The target was a bacterial DUF192 domain-containing protein.

Target sequence: MIQQPLKSVKIYLESNPAFRITAGLCQTFSTRLLGFVFKNTLDADYGLFFPGTTSSIVNSAIHMFFVNFNLAVFWLDENYSVVDKVLAQRWHPFYAPSKPARHILELHESRLADISIGDRLIISNEK

Starting nanobody, numbered sequentially along the chain: QVQLQESGGGLVQAGGSLRLSCAASGNTYDYLFMGWYRQAPGKEREFVAAISLEGNTNYADSVKGRFTISRDNAKNTVYLQMNSLKPEDTAVYYCASPPPGYWGQGTQVTVSS

Here is the predicted structure of the unmutated complex.
């Protein structure tokens, strides 16, 4: 199944301006549910960003059903500061943050060490 | 509150078969993906099999050819047919779905040599 291309955003790390990621924007129920489902590969400079409207532990949970690779997952508060992170294993059913989170960022597994809890991300909408 | 209920576990001799069931409450379309996981004593919970609403399946290498996952959308139930069981398959088997779903309570499968 081939998904229609997502709108994208640029993501920068406040503490390291050389960090630059392009992320597809998952705003709808279906794009949020699918994410990387049925994808075969992921480039290290691409990811998915899941904006939210409320801070929650339960509503920030993710799944890895039919996701064929591991993901570096970062949970962000309303100010885009990282409150938790995990290396999510492929095909695992469920991961949730240890603290309430508003936004979620899913990156290539190699990026787990690039972003620390407490780091602040800058999200640039190209519009 | 539990929305996934496993059944069908038990004690079986090596080489035998069991069929596990996972009944899900609520709307069938709320369960686009469902899967089976297992946890043996002293080990982490591991993936066994998953199925999509449209019938796509995936299996762990250790069970391919022996286990078959299926679903009955009219009953909102997922099944795991386990054939050619080995002592290594002994574990608690859990049904799971993506959030807002949760783990079921688990059902014990014990395969004696």
């Amino acid at each position: 199944m081939i998904q229609q291309p997502l709108k994208s955003v640029k993501i920068y790390l406040e503490s390291n301006p050389a960090f630059r990621i392009t992320a597809g924007l998952c705003q709808t129920f279906s794009t949020r549910l699918l994410g990387f489902v049925f994808k075969n590969t992921l480039d290290a400079d691409y990811g998915l960003f899941f904006p939210g409207t409320t801070s929650s532990i339960v509503n920030s949970a993710i799944h890895m059903f039919f996701v064929n690779f591991n993901l570096a997952v970062f949970w962000l508060d309303e100010n885009y500061s990282v409150v938790d992170k995990v290396l999510a294993q492929r095909w695992h059913p469920f991961y949730a943050p240890s603290k309430p989170a508003r936004h979620i960022l899913e990156l290539h597994e190699s990026r787990l060490a690039d972003i620390s809890i407490g780091d602040r991300l800058i999200i640039s909408n190209e519009k | 509150q539990v929305q996934l209920q496993e059944s069908g576990g038990g004690l079986v001799q090596a080489g035998g078969s069991l069929r596990l069931s996972c009944a899900a409450s609520g709307n069938t379309y709320d369960y686009l993906f469902m899967g089976w996981y297992r946890q043996a004593p002293g080990k982490e919970r591991e993936f066994v099999a998953a199925i999509s609403l449209e019938g796509n399946t995936n299996y762990a290498d250790s069970v391919k050819g022996r286990f078959t996952i299926s679903r009955d959308n009219a009953k909102n139930t997922v099944y795991l047919q386990m054939n050619s069981l080995k002592p290594e398959d002994t574990a608690v088997y859990y049904c799971a779905s993506p959030p807002p779903g949760y783990w079921g309570q688990g059902t014990q499968v014990t395969v004696s040599s």

All structures here were computed, and every statement about binding rests on prediction rather than experiment.

The first variant carried N58K in the nanobody's CDR2, where the asparagine lay against target F66. The modelled interaction got stronger, and this became the working design. The lysine kept F66 and also reached target W91, probably because its long aliphatic stem could lie along aromatic rings.

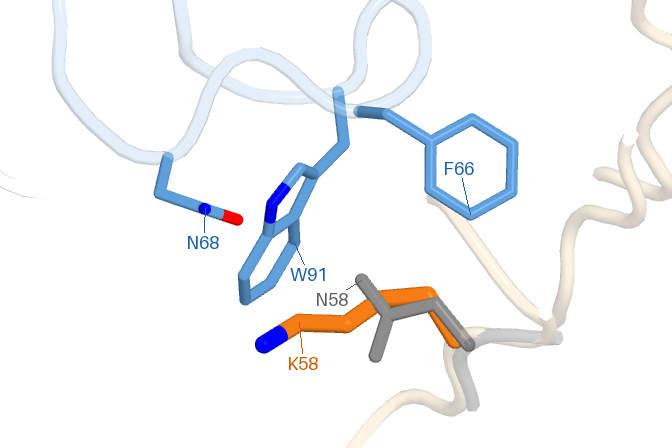
N58K near target F66, N68 and W91, with the old side chain in gray, the new one in orange and target residues in blue. These views use one predicted model apiece and draw its polar contacts as dashes; some don't hold up in repeat predictions, and the text doesn't count them.

T28E changed a CDR1 threonine that had no consistent contact with the target. The modelled interaction became much weaker, and the mutation was set aside. The nanobody could no longer be placed reliably, which the contacts did not explain.

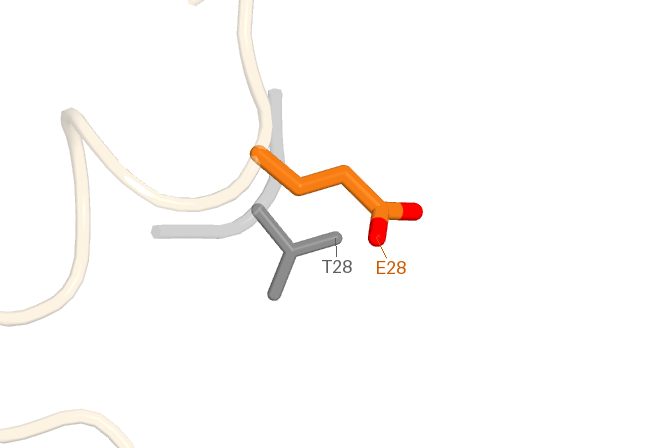
T28E overlaid on the earlier pose, with no target residue close enough to draw.

In CDR3, P99A replaced a proline that rested on target A61, I62, H63 and F94. This greatly weakened the modelled interaction and left the binding geometry uncertain. Alanine offers less surface and more backbone freedom than proline, and either may have mattered in this background.

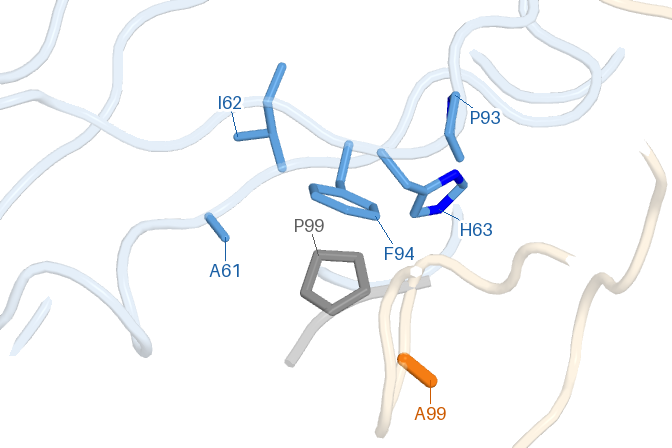
P99A overlaid on the earlier pose, beside target A61, I62, H63, P93 and F94.

I51F enlarged a CDR2 residue that only grazed target F66. The result was a far weaker modelled interaction, without a dependable pose. This position usually points into a nanobody's core, so a phenyl ring may have disturbed the base of the loop.

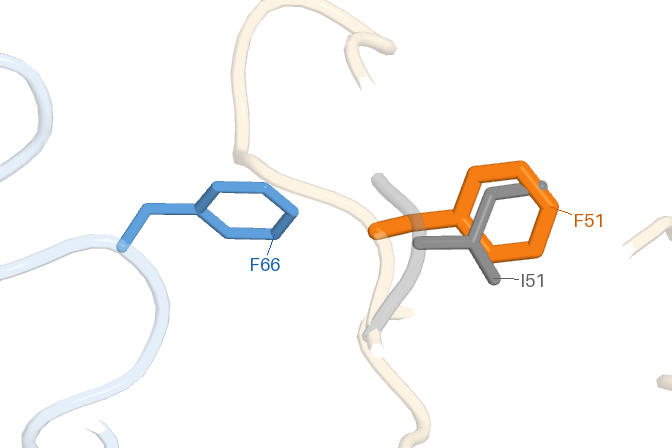
I51F overlaid on the earlier pose, near target F66.

The next variant combined T28E, L53Y and P99A. Neither T28 nor L53, in CDR2, had held a steady contact, while P99 lay on target A61, I62, H63 and F94. The modelled interaction fell far below that of the working design, and no convincing complex emerged. Both T28E and P99A had done the same alone, so all that could be said of the tyrosine was that it did not compensate.

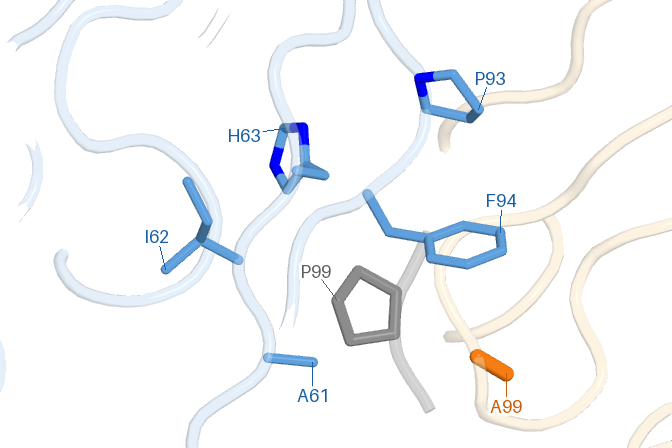
P99A from this triple variant, overlaid on the earlier pose near target A61, I62, H63 and F94.

T28E and P99A were then paired with L32W in CDR1. The leucine had touched target L33, T28 had no regular partner, and P99 had covered the same patch around target H63. The modelled interaction strengthened, and all three mutations entered the working design. W32 stayed on L33, E28 found no steady partner, and A99 merely brushed target F94.

The comparison with earlier variants pointed to the tryptophan, whose broad ring may have seated CDR1 better on the helix bearing target L33. L32W was never tried alone, however, so the gain belonged to the combination. Evidently neither T28 nor P99 was indispensable.

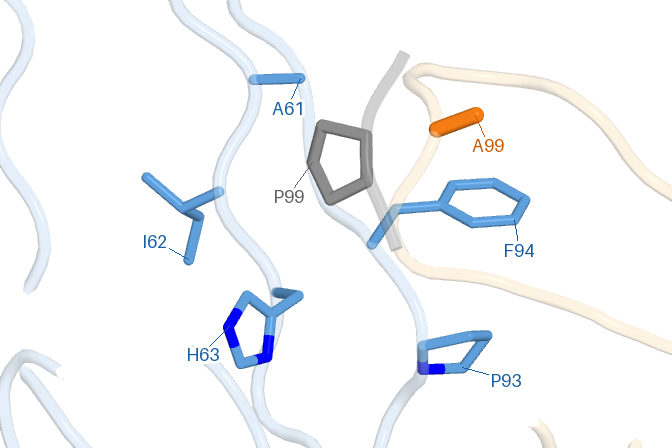
P99A from the variant with T28E and L32W, beside target A61, I62, H63 and F94.

E54G removed a CDR2 side chain that had no lasting contact with the target. The modelled interaction got weaker, so E54 stayed. The glycine made no steady contact either, although the nanobody's E28 and W32 both picked up target F29. Extra contacts thus did not guarantee a better design, and added loop flexibility was one possible cost.

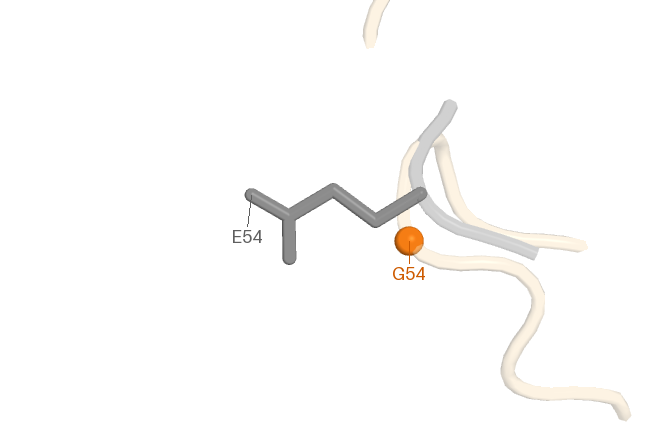
E54G, with no target residue within drawing range.

G35N, at the end of CDR1, came together with A96G and S97E in CDR3. G35 had skimmed target F65, A96 had sat on target P93, and S97 had lightly touched F65, P93 and F94. Together they made the modelled interaction much weaker, with no trustworthy pose. Polar and charged groups may have suited this nonpolar patch poorly, and glycine gave up the methyl that met P93, but the effects could not be separated.

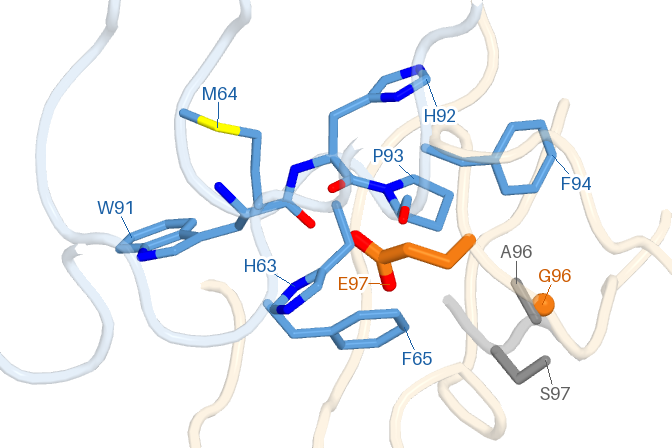
S97E and A96G overlaid on the earlier pose, near target H63, F65, W91, P93 and F94.

Another variant brought G35K, I51V and S52T. G35 and I51 had marginal contacts with target F65 and F66 respectively, and S52 in CDR2 lay directly against F66. Again the modelled interaction weakened sharply, and the nanobody had no well-defined placement. A lysine where there had been no side chain was the most drastic change, though the two conservative ones could not be cleared.

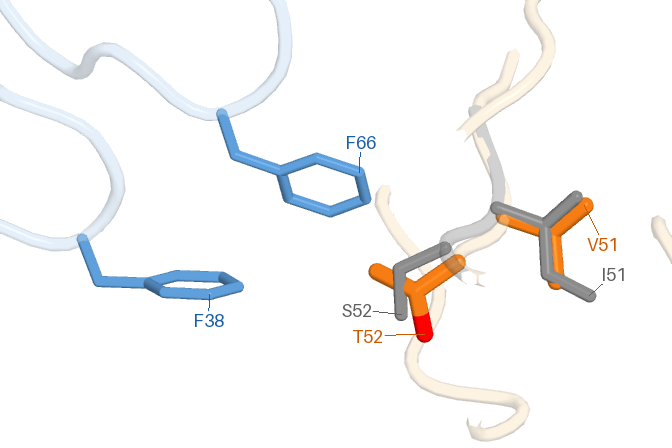
S52T and I51V overlaid on the earlier pose, near target F38 and F66.

A50V added two methyl groups to a CDR2 alanine that nestled against target F65 and F66. Small as the change was, the modelled interaction got far weaker and the pose became unreliable. The two rings probably left too little room for a branched side chain.

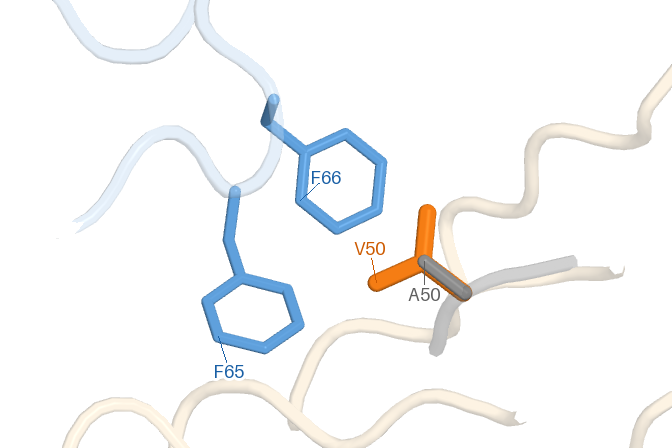
A50V beside target F65 and F66.

Y29F, S52K and A99T touched all three loops. The nanobody's Y29 had leaned on the target's F29, S52 had met target F66, and A99 had just reached target F94. A much weaker modelled interaction followed, with no settled binding mode. Lysine may have been too large for the serine's place, but the lost tyrosine hydroxyl or the branched threonine could also have contributed.

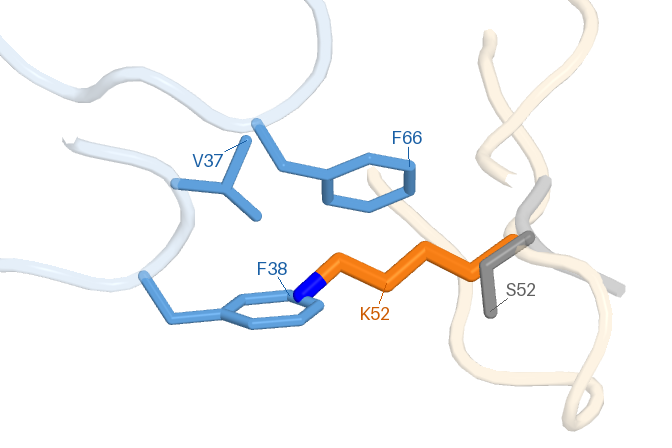
S52K overlaid on the earlier pose, near target V37, F38 and F66.

N56D in CDR2 was tried with P100I and Y102F in CDR3. N56 had rested on target F38 and F66, P100 on target V58 and A61, and Y102 had grazed target F94. The modelled interaction was greatly weakened, and the complex could not be predicted with confidence. A carboxylate beside phenyl rings and the loss of a loop-stiffening proline were both plausible causes.

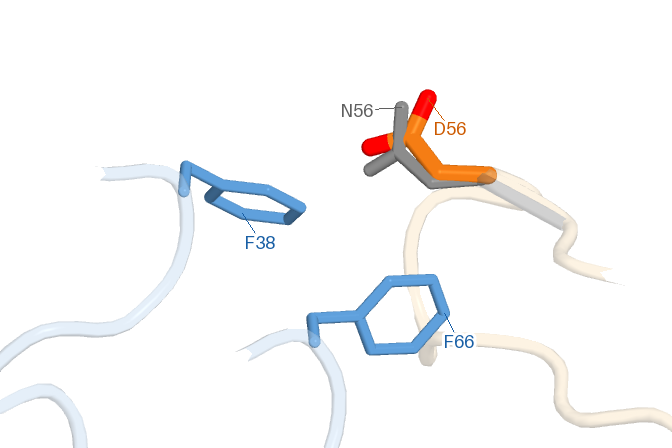
N56D overlaid on the earlier pose, beside target F38 and F66.

Y31I exchanged a CDR1 tyrosine that had no steady target contact. The modelled interaction became much stronger, and the mutation joined the working design. The isoleucine had no regular partner either, but the nanobody's E28 now lay against target F29, while S52 left target F66. The benefit was presumably indirect, perhaps through the shape of CDR1. The new E28 contact was not a sufficient explanation, since it had also appeared with E54G.

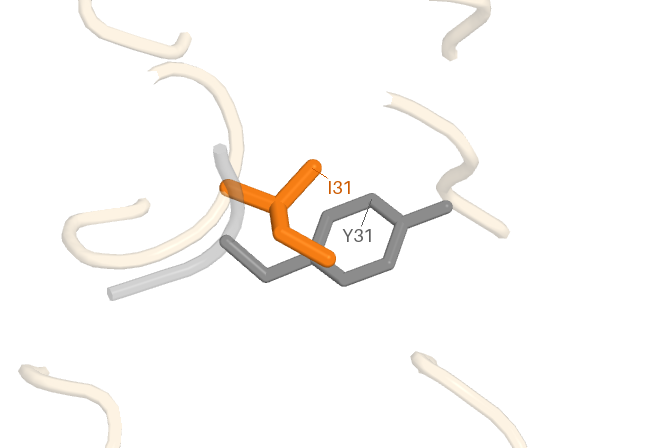
Y31I, with no target residue near enough to be shown.

A96V, S97W and A99I all added bulk to CDR3. A96 had sat on target P93, S97 had skirted target F65, P93 and F94, and A99 had brushed F94. The modelled interaction came out far weaker, and no reliable pose remained. Although the nearby surface was largely hydrophobic, the loop probably lay too close to it to take all three larger side chains.

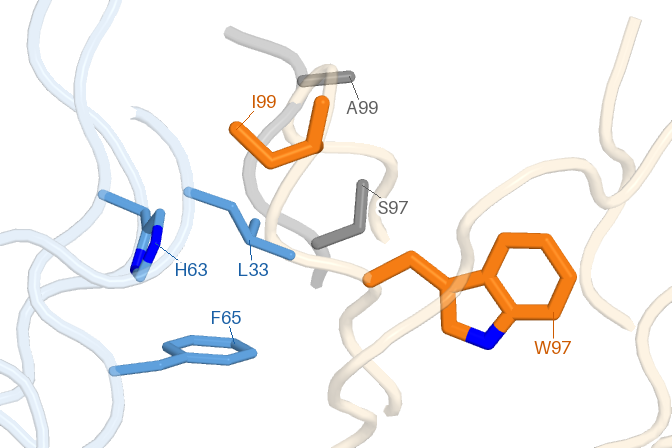
S97W and A99I near target L33, H63 and F65.

G101A put a methyl on a CDR3 glycine that was only just in contact with target F94. This weakened the modelled interaction severely and left the nanobody's position in doubt. The loop may have needed a backbone conformation, or a close approach, that only glycine readily allowed.

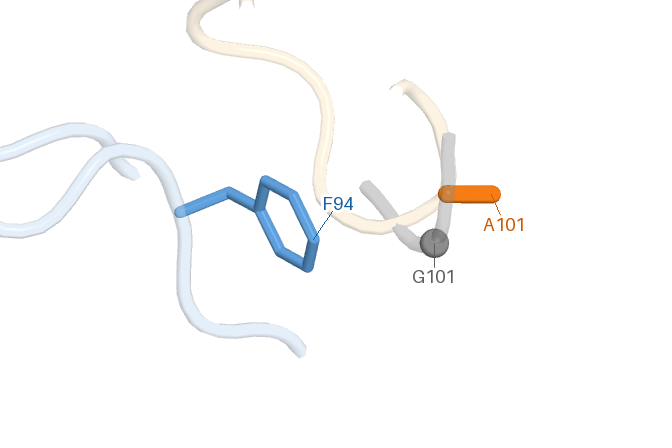
G101A overlaid on the earlier pose, next to target F94.

F33M altered the CDR1 phenylalanine that sat among target L33, V37, H63, F65 and F66. With methionine the modelled interaction was much weaker, and no credible pose was found. Hydrophobicity alone seemed insufficient, as a flexible chain would fill this partly aromatic pocket less well than a flat, rigid ring.

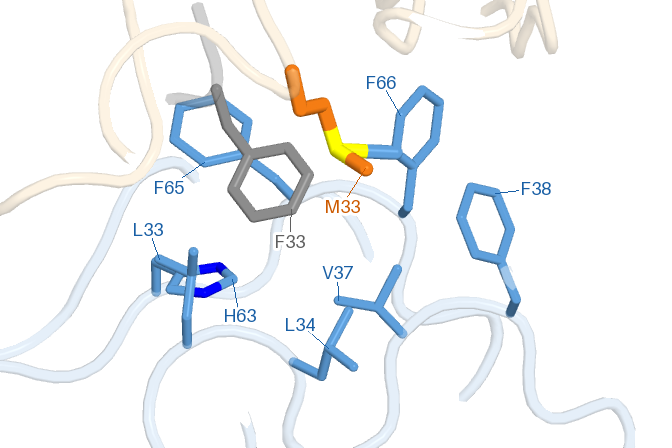
F33M among target L33, V37, H63, F65 and F66.

Y29F, F33S and N56K were made together. The nanobody's Y29 had contacted target F29 and L33, F33 had filled the pocket just described, and N56 had lain on target F38 and F66. The modelled interaction got far weaker, with no clear docking geometry. Losing the ring at position 33 was a likely cause, given the methionine result, though the other mutations were not isolated.

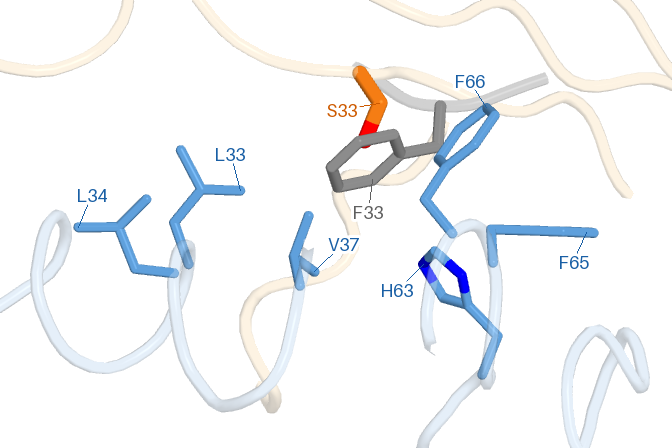
F33S among target L33, V37, H63, F65 and F66.

G101N returned to the CDR3 glycine at the edge of target F94. The modelled interaction was much weaker, and the glycine was retained. The asparagine made no steady contact. The nanobody's Y102 gained target P93 and F94, but P100 lost target A61 and W103 lost F94. This suggested that a side chain here displaced the loop, consistent with the alanine result.

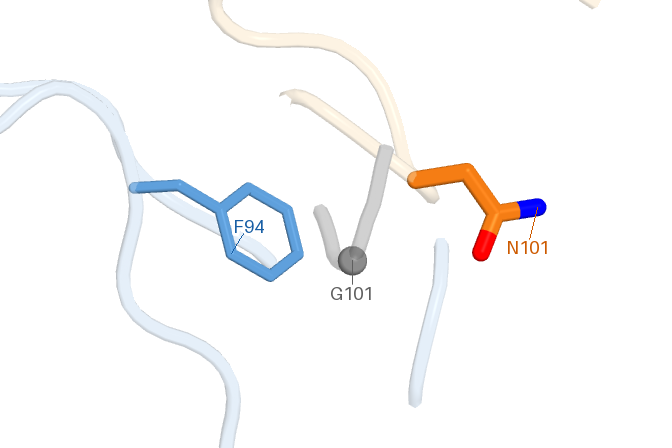
G101N near target F94.

The best design overall was therefore the Y31I variant, which also carried T28E, L32W, N58K and P99A. Its modelled interaction was much stronger than the starting nanobody's, and its interface was confidently predicted.

Final sequence: QVQLQESGGGLVQAGGSLRLSCAASGNEYDIWFMGWYRQAPGKEREFVAAISLEGNTKYADSVKGRFTISRDNAKNTVYLQMNSLKPEDTAVYYCASPAPGYWGQGTQVTVSS

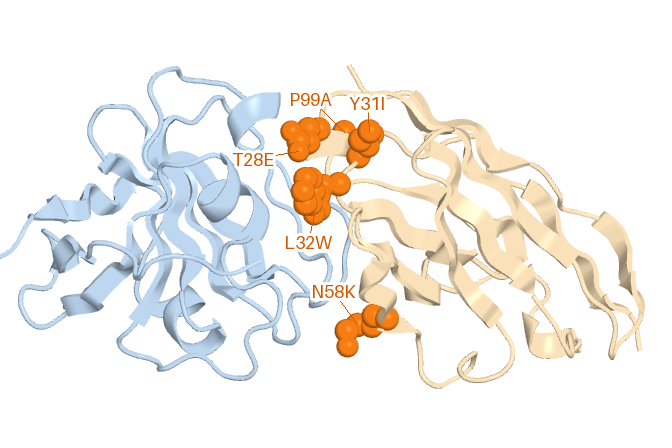
The final complex, with the target in pale blue, the nanobody in pale orange and side chains that differ from the start as orange spheres.

The predictions favored a close fit to the target's largely aromatic and nonpolar surface. At the center, the nanobody's F33 supplied a ring for the pocket of target L33, V37, H63, F65 and F66, with a small A50 against F65 and F66. Beside it, Y29 and W32 covered target L33, W32 also reached target M1, and E28 and Y29 met target F29. In CDR2, a neutral N56 lay on target F38 and F66, while the long K58 spanned F66 and W91 and hydrogen-bonded to target N68.

The framework contributed aromatics, with F47 on target W91, Y37 on target P93 and hydrogen-bonded to the W91 backbone, and W103 on P93 and F94. CDR3 fitted through compact residues: A96 on target P93, P98 on H63 and F65, and P100 on V58, A61 and F94.

The models argued against removing the ring at nanobody position 33, enlarging A50 or I51, and replacing G101 or E54. Less certainly, because those mutations came in groups, they disfavored bulk or charge at positions 35, 52, 56, 96 and 97. The predicted gains came with lysine at 58, tryptophan at 32 alongside E28 and A99, and isoleucine at 31, a position that mattered without any steady contact of its own.